The target is the UPF0102 protein SAMN04488500_106253 from Sporomusaceae.

Target sequence: MNHIEVGDKGEQSAARYLSKQGYKIIATKFRAKTGEIDIIAKDKEYLVFVEVKTRRSTVYGLPAEAVNFRKQQKIINTALCFLNQRGLTDIACRFDILEIYLLRGTIHCNHIINAFGS

Starting binder sequence: ESAKTRRKRLANAMRVARQIYARYSRKLEENRDPEEREGIRDLLEFLVRFLPEFQAQDDRLAPEEAREEAQ

Modelled complex:
């Protein structure tokens, strides 16, 4: 319950974490010509586009805004493709980062809400 | 899936694109790093594709002028 085996890697752990927080997973690894999005989930009235970063470092305090503009561009462009292809109407959108830390057989999550694009 | 549904999805995507455009336009005014400014400009150019002016020219929806700018 409180730990996940080492074989459970970043994106799988992130989806499990979001589900436990009450998010509904809409898609994983959504791909378009513009790029890919790791997780697309719904949180109440928000459609949430989540970038998953897996880390083995114990460096604390690094801001989620460290996602460079090129990566932000790809994620945003791909999210707009999703909205145009399969998106829900009249829904607010949000871009989050979910950091997964793998520390000595345990997994810690740092969820940064509204990390960019808002 | 109906044409009405496709129009609603497109309208939602354009609304989101406009919101992002406004935020990154402000970031461009504040950013002094040439490489970051170039990145922001590239994003803004892409977002223009979701603005009414370009959608009206390129869409299989009604070929009417997209100058409505429905608020």
């Amino acid at each position: 319950m409180n730990h996940i085996e080492v074989g459970d890697k970043g994106e799988q752990s992130a989806a499990r974490y979001l589900s436990k927080q009450g998010y509904k997973i809409i898609a994983t690894k959504f791909r378009a010509k513009t790029g890919e999005i790791d997780i697309i989930a719904k949180d109440k009235e928000y459609l949430v586009f989540v970038e998953v970063k897996t880390r083995r470092s114990t460096v604390y305090g690094l801001p989620a805004e460290a996602v460079n503009f090129r990566k932000q561009q790809k994620i945003i462009n791909t999210a707009l493709c999703f909205l145009n292809q399969r998106g829900l109407t009249d829904i607010a959108c949000r871009f989050d980062i979910l950091e997964i830390y793998l520390l000595r057989g345990t997994i810690h999550c740092n969820h940064i809400i509204n990390a960019f694009g808002s | 899936e109906s044409a009405k549904t496709r129009r609603k999805r497109l309208a939602n995507a354009m609304r989101v694109a406009r919101q992002i455009y406004a935020r990154y336009s402000r970031k461009l005014e504040e950013n002094r790093d040439p490489e970051e400014r170039e990145g922001i400009r590239d994003l803004l150019e892409f977002l223009v594709r979701f603005l009414p002016e370009f959608q009206a020219q390129d869409d299989r929806l009604a070929p009417e002028e997209a100058r409505e700018e429905a608020q």

All structures and mutation effects described here come from computation, not from experiment.

What does K8I do in the binder's first helix, where the lysine only grazes target T89? The design underperforms in silico against the starting binder, which remains the reference, meaning the best design so far. The mutant cannot be placed on the target with confidence, so its contacts offer no explanation.

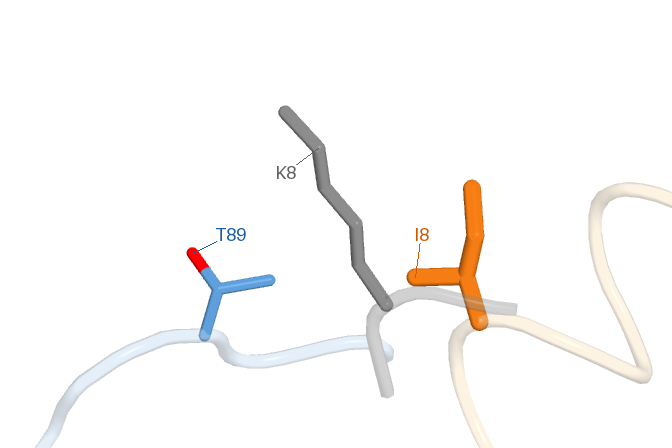
K8I near target T89, with the old side chain in gray, the new one in orange and target residues in blue. Each close-up shows one of several predicted models, with close polar atoms joined by dashes; a bond that most other predictions lack is treated as absent in the text.

Binder R23, in the first helix, hydrogen-bonds to the backbone of target G117 and rests against S118, so what follows from R23S? The mutation is predicted to improve binding greatly, and this design becomes the reference. Serine stays against target S118 and bonds to its backbone. A short polar side chain probably fits this end of the target chain more easily than a long, flexible one.

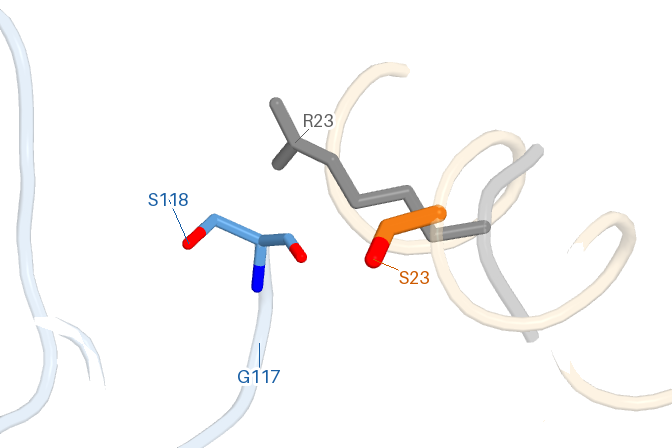
R23S with target G117 and S118.

In the binder's second helix, D42 makes marginal contact with target Q73. Does lengthening it with D42E matter? This design is expected to be a weaker binder and is set aside. Glutamate touches the same residue just as lightly, leaving the cause unclear.

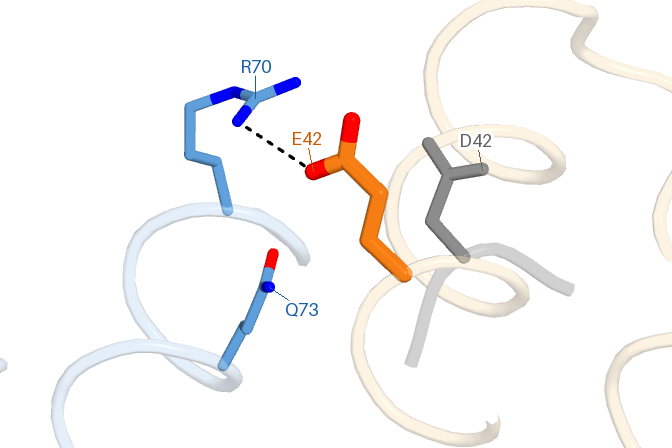
D42E with target R70 and Q73.

How does R9D fare, replacing a first-helix arginine that bonds to the backbone of target N84 and lies along N84, Q85, R86 and G87? It is predicted to bind far worse and is dropped. Aspartate touches target N84 and bonds to the G87 backbone, but gives up Q85, R86 and the N84 bond. It may be too short to cover this helix end.

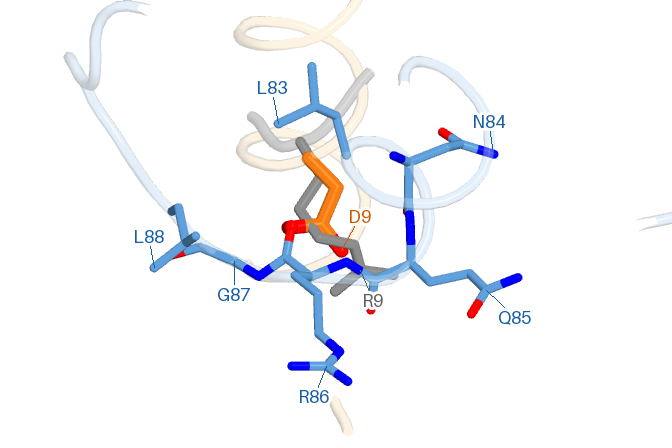
R9D with target residues L83 through L88.

Is there room for A13M, where the first-helix alanine just reaches target L80, L83 and N84? Predicted binding is essentially unchanged, and the reference keeps alanine. Methionine settles against target L80 and N84, but the cost of ordering a flexible side chain may cancel the added contact.

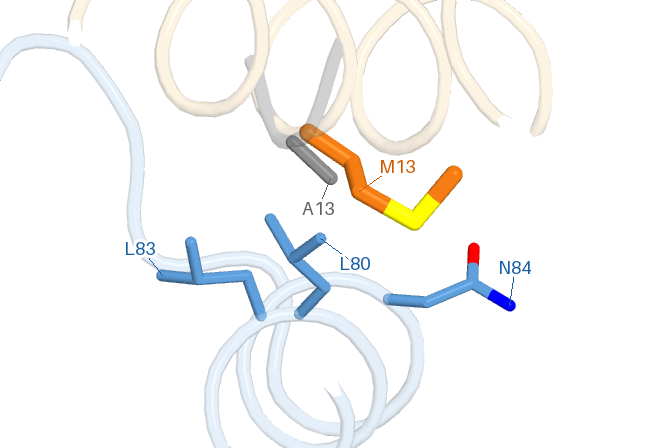
A13M with target L80, L83 and N84.

What happens when G39W puts a large ring on the second helix, where glycine hardly meets target F69? The design ties with the reference in silico and is not adopted. Tryptophan lies against target F69 and R70. Losses elsewhere, including the contact between binder V16 and target L80, may offset that gain.

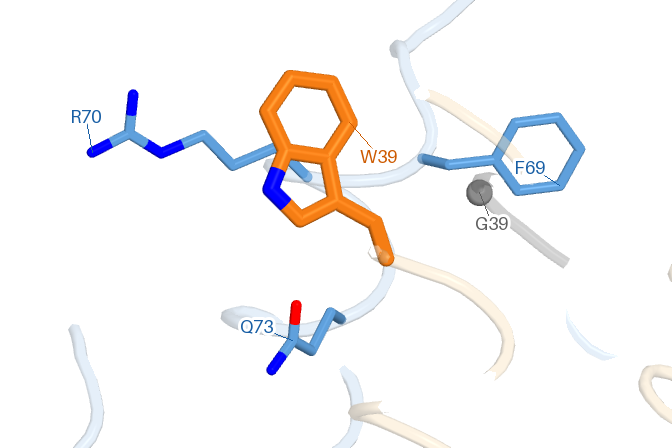
G39W with target F69, R70 and Q73.

Binder R15 hydrogen-bonds to the backbone of target I91, so what is the effect of R15P? It is predicted to impair binding severely, and arginine stays. Proline only brushes target D90, the binder shifts, and binder R9 loses much of its hold. Proline lacks the amide hydrogen that helical bonding needs, so it probably distorts the first helix as well as removing the bond to the target.

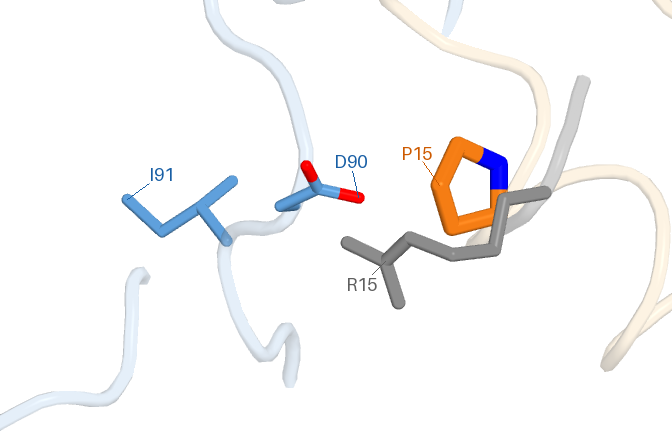
R15P with target D90 and I91.

Does L10I make a difference at a first-helix position that scarcely touches target N84? The design underperforms the reference in silico and is discarded. Isoleucine makes the same faint contact, so the interface does not account for the result.

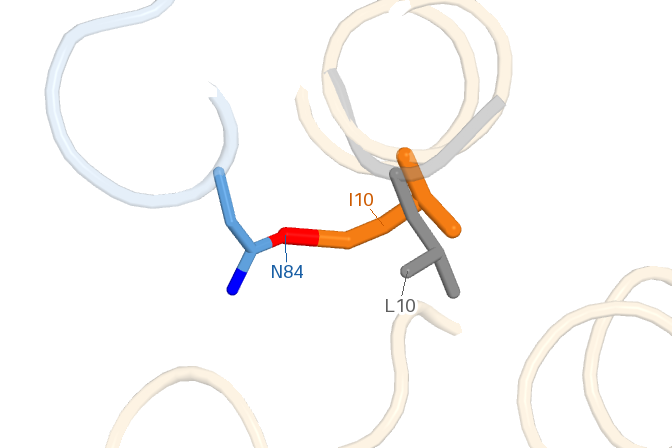
L10I beside target N84.

What comes of N12S, which shortens a first-helix asparagine that bonds to the backbone of target L88 and leans on T89? A weaker binder is expected, so asparagine is retained. Serine merely skims target L88, T89 and D90, and probably lacks the reach to bond to this loop.

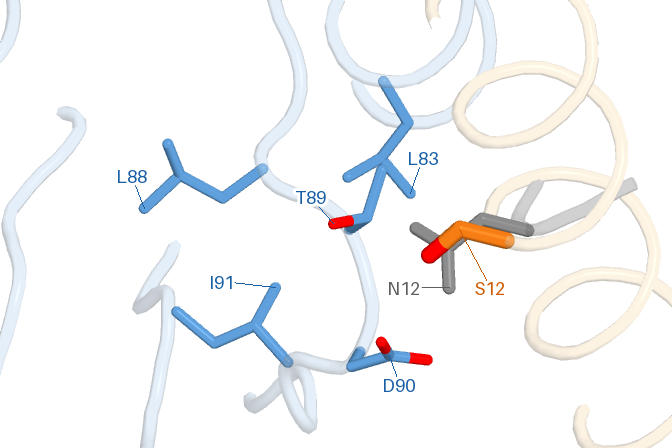
N12S with target L83 and loop residues L88 through I91.

On the second helix, binder F46 sits against target Q73 and N77. What does the added hydroxyl of F46Y do? It leaves predicted binding about level, and the reference stands. Tyrosine keeps the contact with target N77 but not Q73, and its hydroxyl finds no steady partner on the target, which may be why it adds nothing.

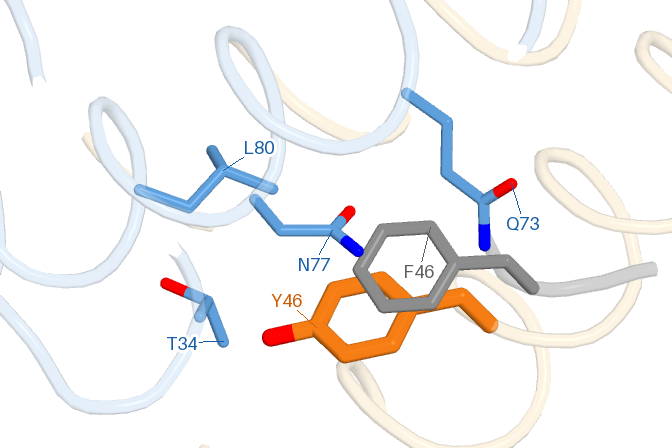
F46Y with target T34, Q73, N77 and L80.

How does the binder respond to I20T, where the first-helix isoleucine meets the hydrophobic target residues I76 and F95? The design performs much like the reference in silico and is not carried forward. Threonine holds target I76 but loses F95. New links may compensate, as binder K27 bonds to the target S118 backbone and binder D42 forms a salt bridge with target R70.

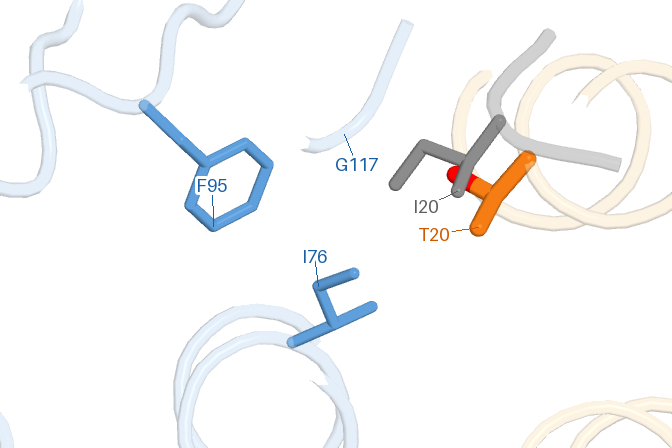
I20T with target I76, F95 and G117.

What about L10N, a polar replacement for the leucine that grazes target N84? It is predicted to bind worse, and leucine stays. Asparagine makes equally little contact. Since both isoleucine and asparagine favor helices less than leucine does, this position may mainly support the binder's own fold.

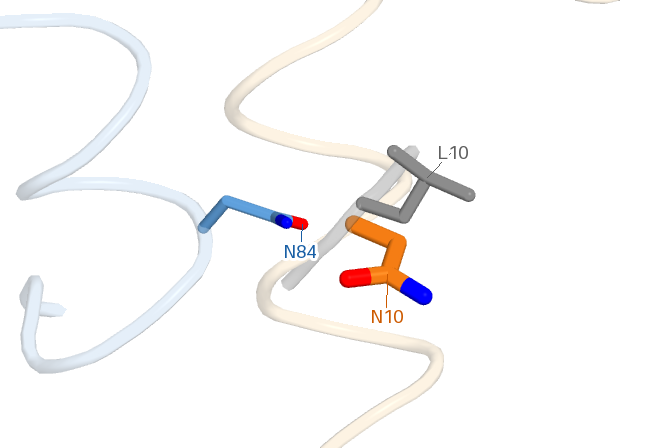
L10N beside target N84.

How does an aromatic ring, through A13F, compare with the alanine that lightly touches target L80, L83 and N84? The mutation is predicted to impair binding and is left out. Phenylalanine presses on target L80 and N84, while binder N12 switches its backbone bond from target L88 to I91 and binder V16 loses target L80. A rigid ring may disturb its neighbors where flexible methionine can adapt.

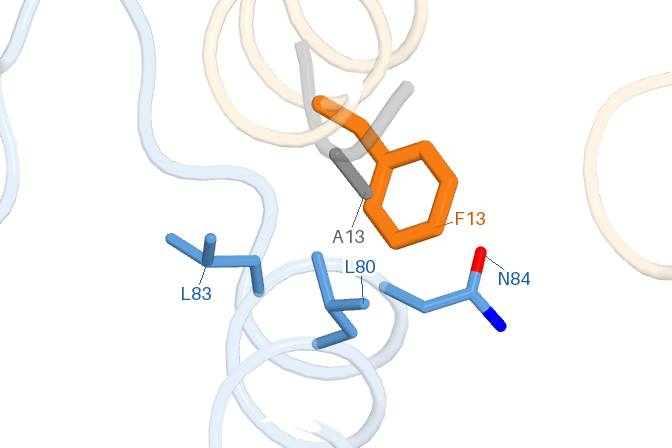
A13F with target L80, L83 and N84.

What does R9E do to the design, given the arginine's backbone bond to target N84 and its contacts from N84 to G87? Predicted binding hardly changes, and the reference keeps arginine. Glutamate lies against target G87 and L88, while binder R6 takes over the bonding to target N84. This rearrangement and glutamate's greater length may explain the contrast with aspartate, which carries the same charge.

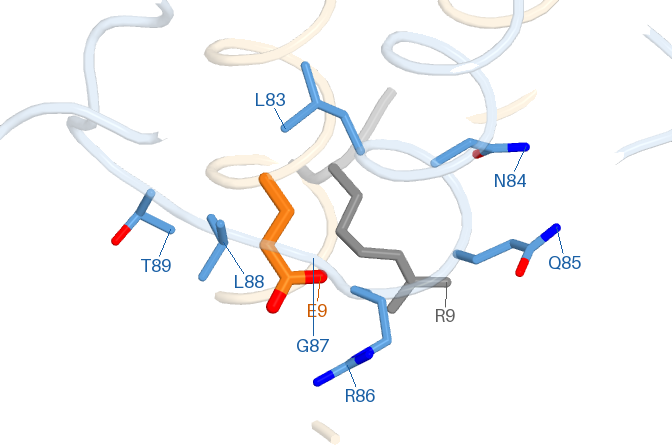
R9E with target residues L83 through T89.

Does side-chain shape matter in I20L, where isoleucine contacts target I76 and F95? This design outperforms the reference in silico and replaces it, carrying R23S along. Leucine keeps both contacts and also reaches target G117, while binder F46 gains target L80. Branching farther from the backbone probably fits this hydrophobic patch better, and it also suits a helix.

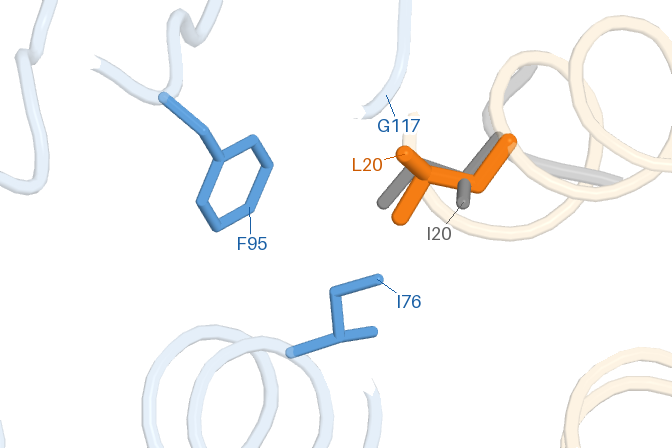
I20L with target I76, F95 and G117.

Binder F54, on the second helix, rests on target N84, so how does F54Q compare? The design is expected to be a much weaker binder, and phenylalanine is kept. Glutamine makes no lasting contact with the target, binder L20 loses target F95, and binder F46 loses target Q73. These distant losses suggest that the ring helps seat both helices.

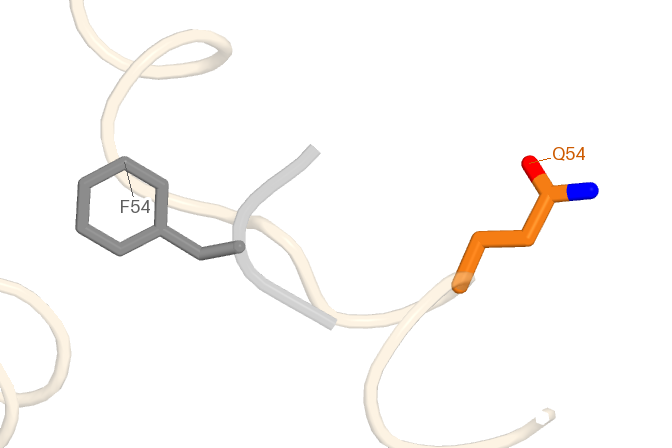
F54Q with the old binder laid onto the new pose and no target residue close enough to draw.

What results from F46S, which removes a ring lying against target Q73, N77 and L80? It is predicted to improve binding, and joins R23S and I20L in a new reference. Serine still touches target Q73 and now hydrogen-bonds to N77, while binder F50 gains contact with target N77 and C81. A small hydroxyl side chain seems to suit these polar neighbors and may leave room for the nearby ring.

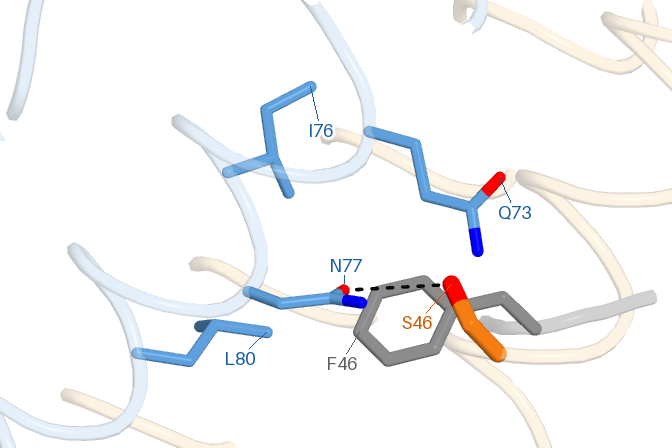
F46S with target Q73, I76, N77 and L80.

With binder F50 on the second helix now against target N77, L80 and C81, what does F50Y change? The design is predicted to bind about as well as the reference and is not adopted. Tyrosine keeps target N77 and L80 and bonds to the N77 backbone, but loses C81, apparently an even trade.

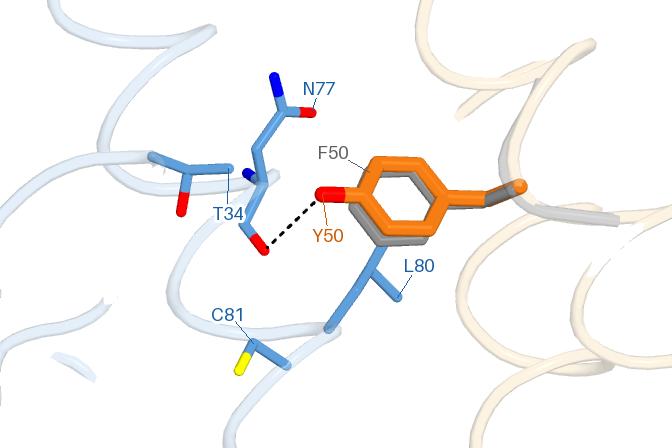
F50Y with target T34, N77, L80 and C81.

Binder N12 now touches target T89 and bonds to the backbone of L88 and I91, so how does N12Q fare? It matches the reference in silico, and asparagine stays. Glutamine retains only the bond to target I91. An amide that still reaches the loop backbone appears to be enough, whereas serine falls short.

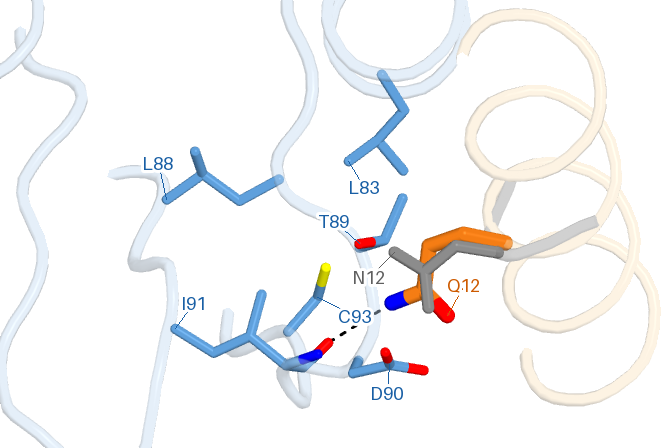
N12Q with target L83, L88 through I91, and C93.

The best design overall combines I20L, R23S and F46S. It is predicted to bind far better than the starting binder, and its interface is modelled with confidence.

Final binder sequence: ESAKTRRKRLANAMRVARQLYASYSRKLEENRDPEEREGIRDLLESLVRFLPEFQAQDDRLAPEEAREEAQ

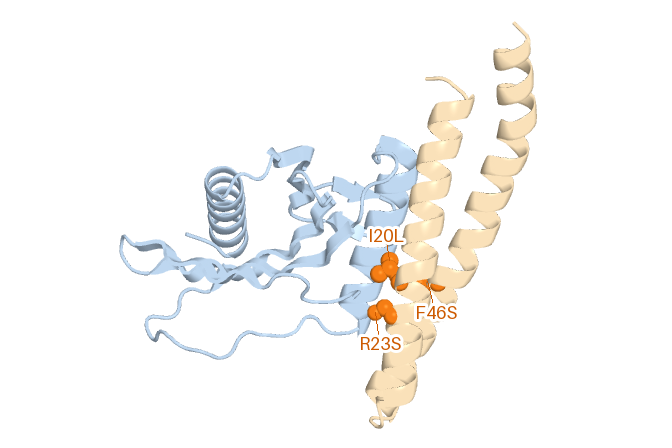
The final complex, with the target in pale blue, the binder in pale orange and the side chains that differ from the start as orange spheres.

The predictions favor a binder that covers this target's hydrophobic surface with nonpolar side chains from both helices. On the first, binder V16 meets target L83 and C93, binder A17 meets target L80, and leucine is the preferred fit at position 20, against target I76 and F95. Binder Y24 lies on target F69 and I76 and bonds to Q72. On the second, binder I40 and L43 continue the cover over target F69 and I76, with aromatic rings favored at binder positions 50 and 54, near target L80.

Around this core, the predictions favor polar side chains of suitable length. Serine suits binder position 23, beside target S118, and position 46, beside target N77. Position 12 calls for an amide that reaches the target's L88 to I91 loop, and position 9 for a long side chain near target G87. The changes to avoid are proline within the first helix, short residues at 9 or 12, a rigid ring at 13 and loss of the ring at 54. Extra bulk at 13 or 39 brings no predicted gain, and binder K8, L10 and D42 are best kept despite their light contacts, since every replacement tried there underperforms in silico.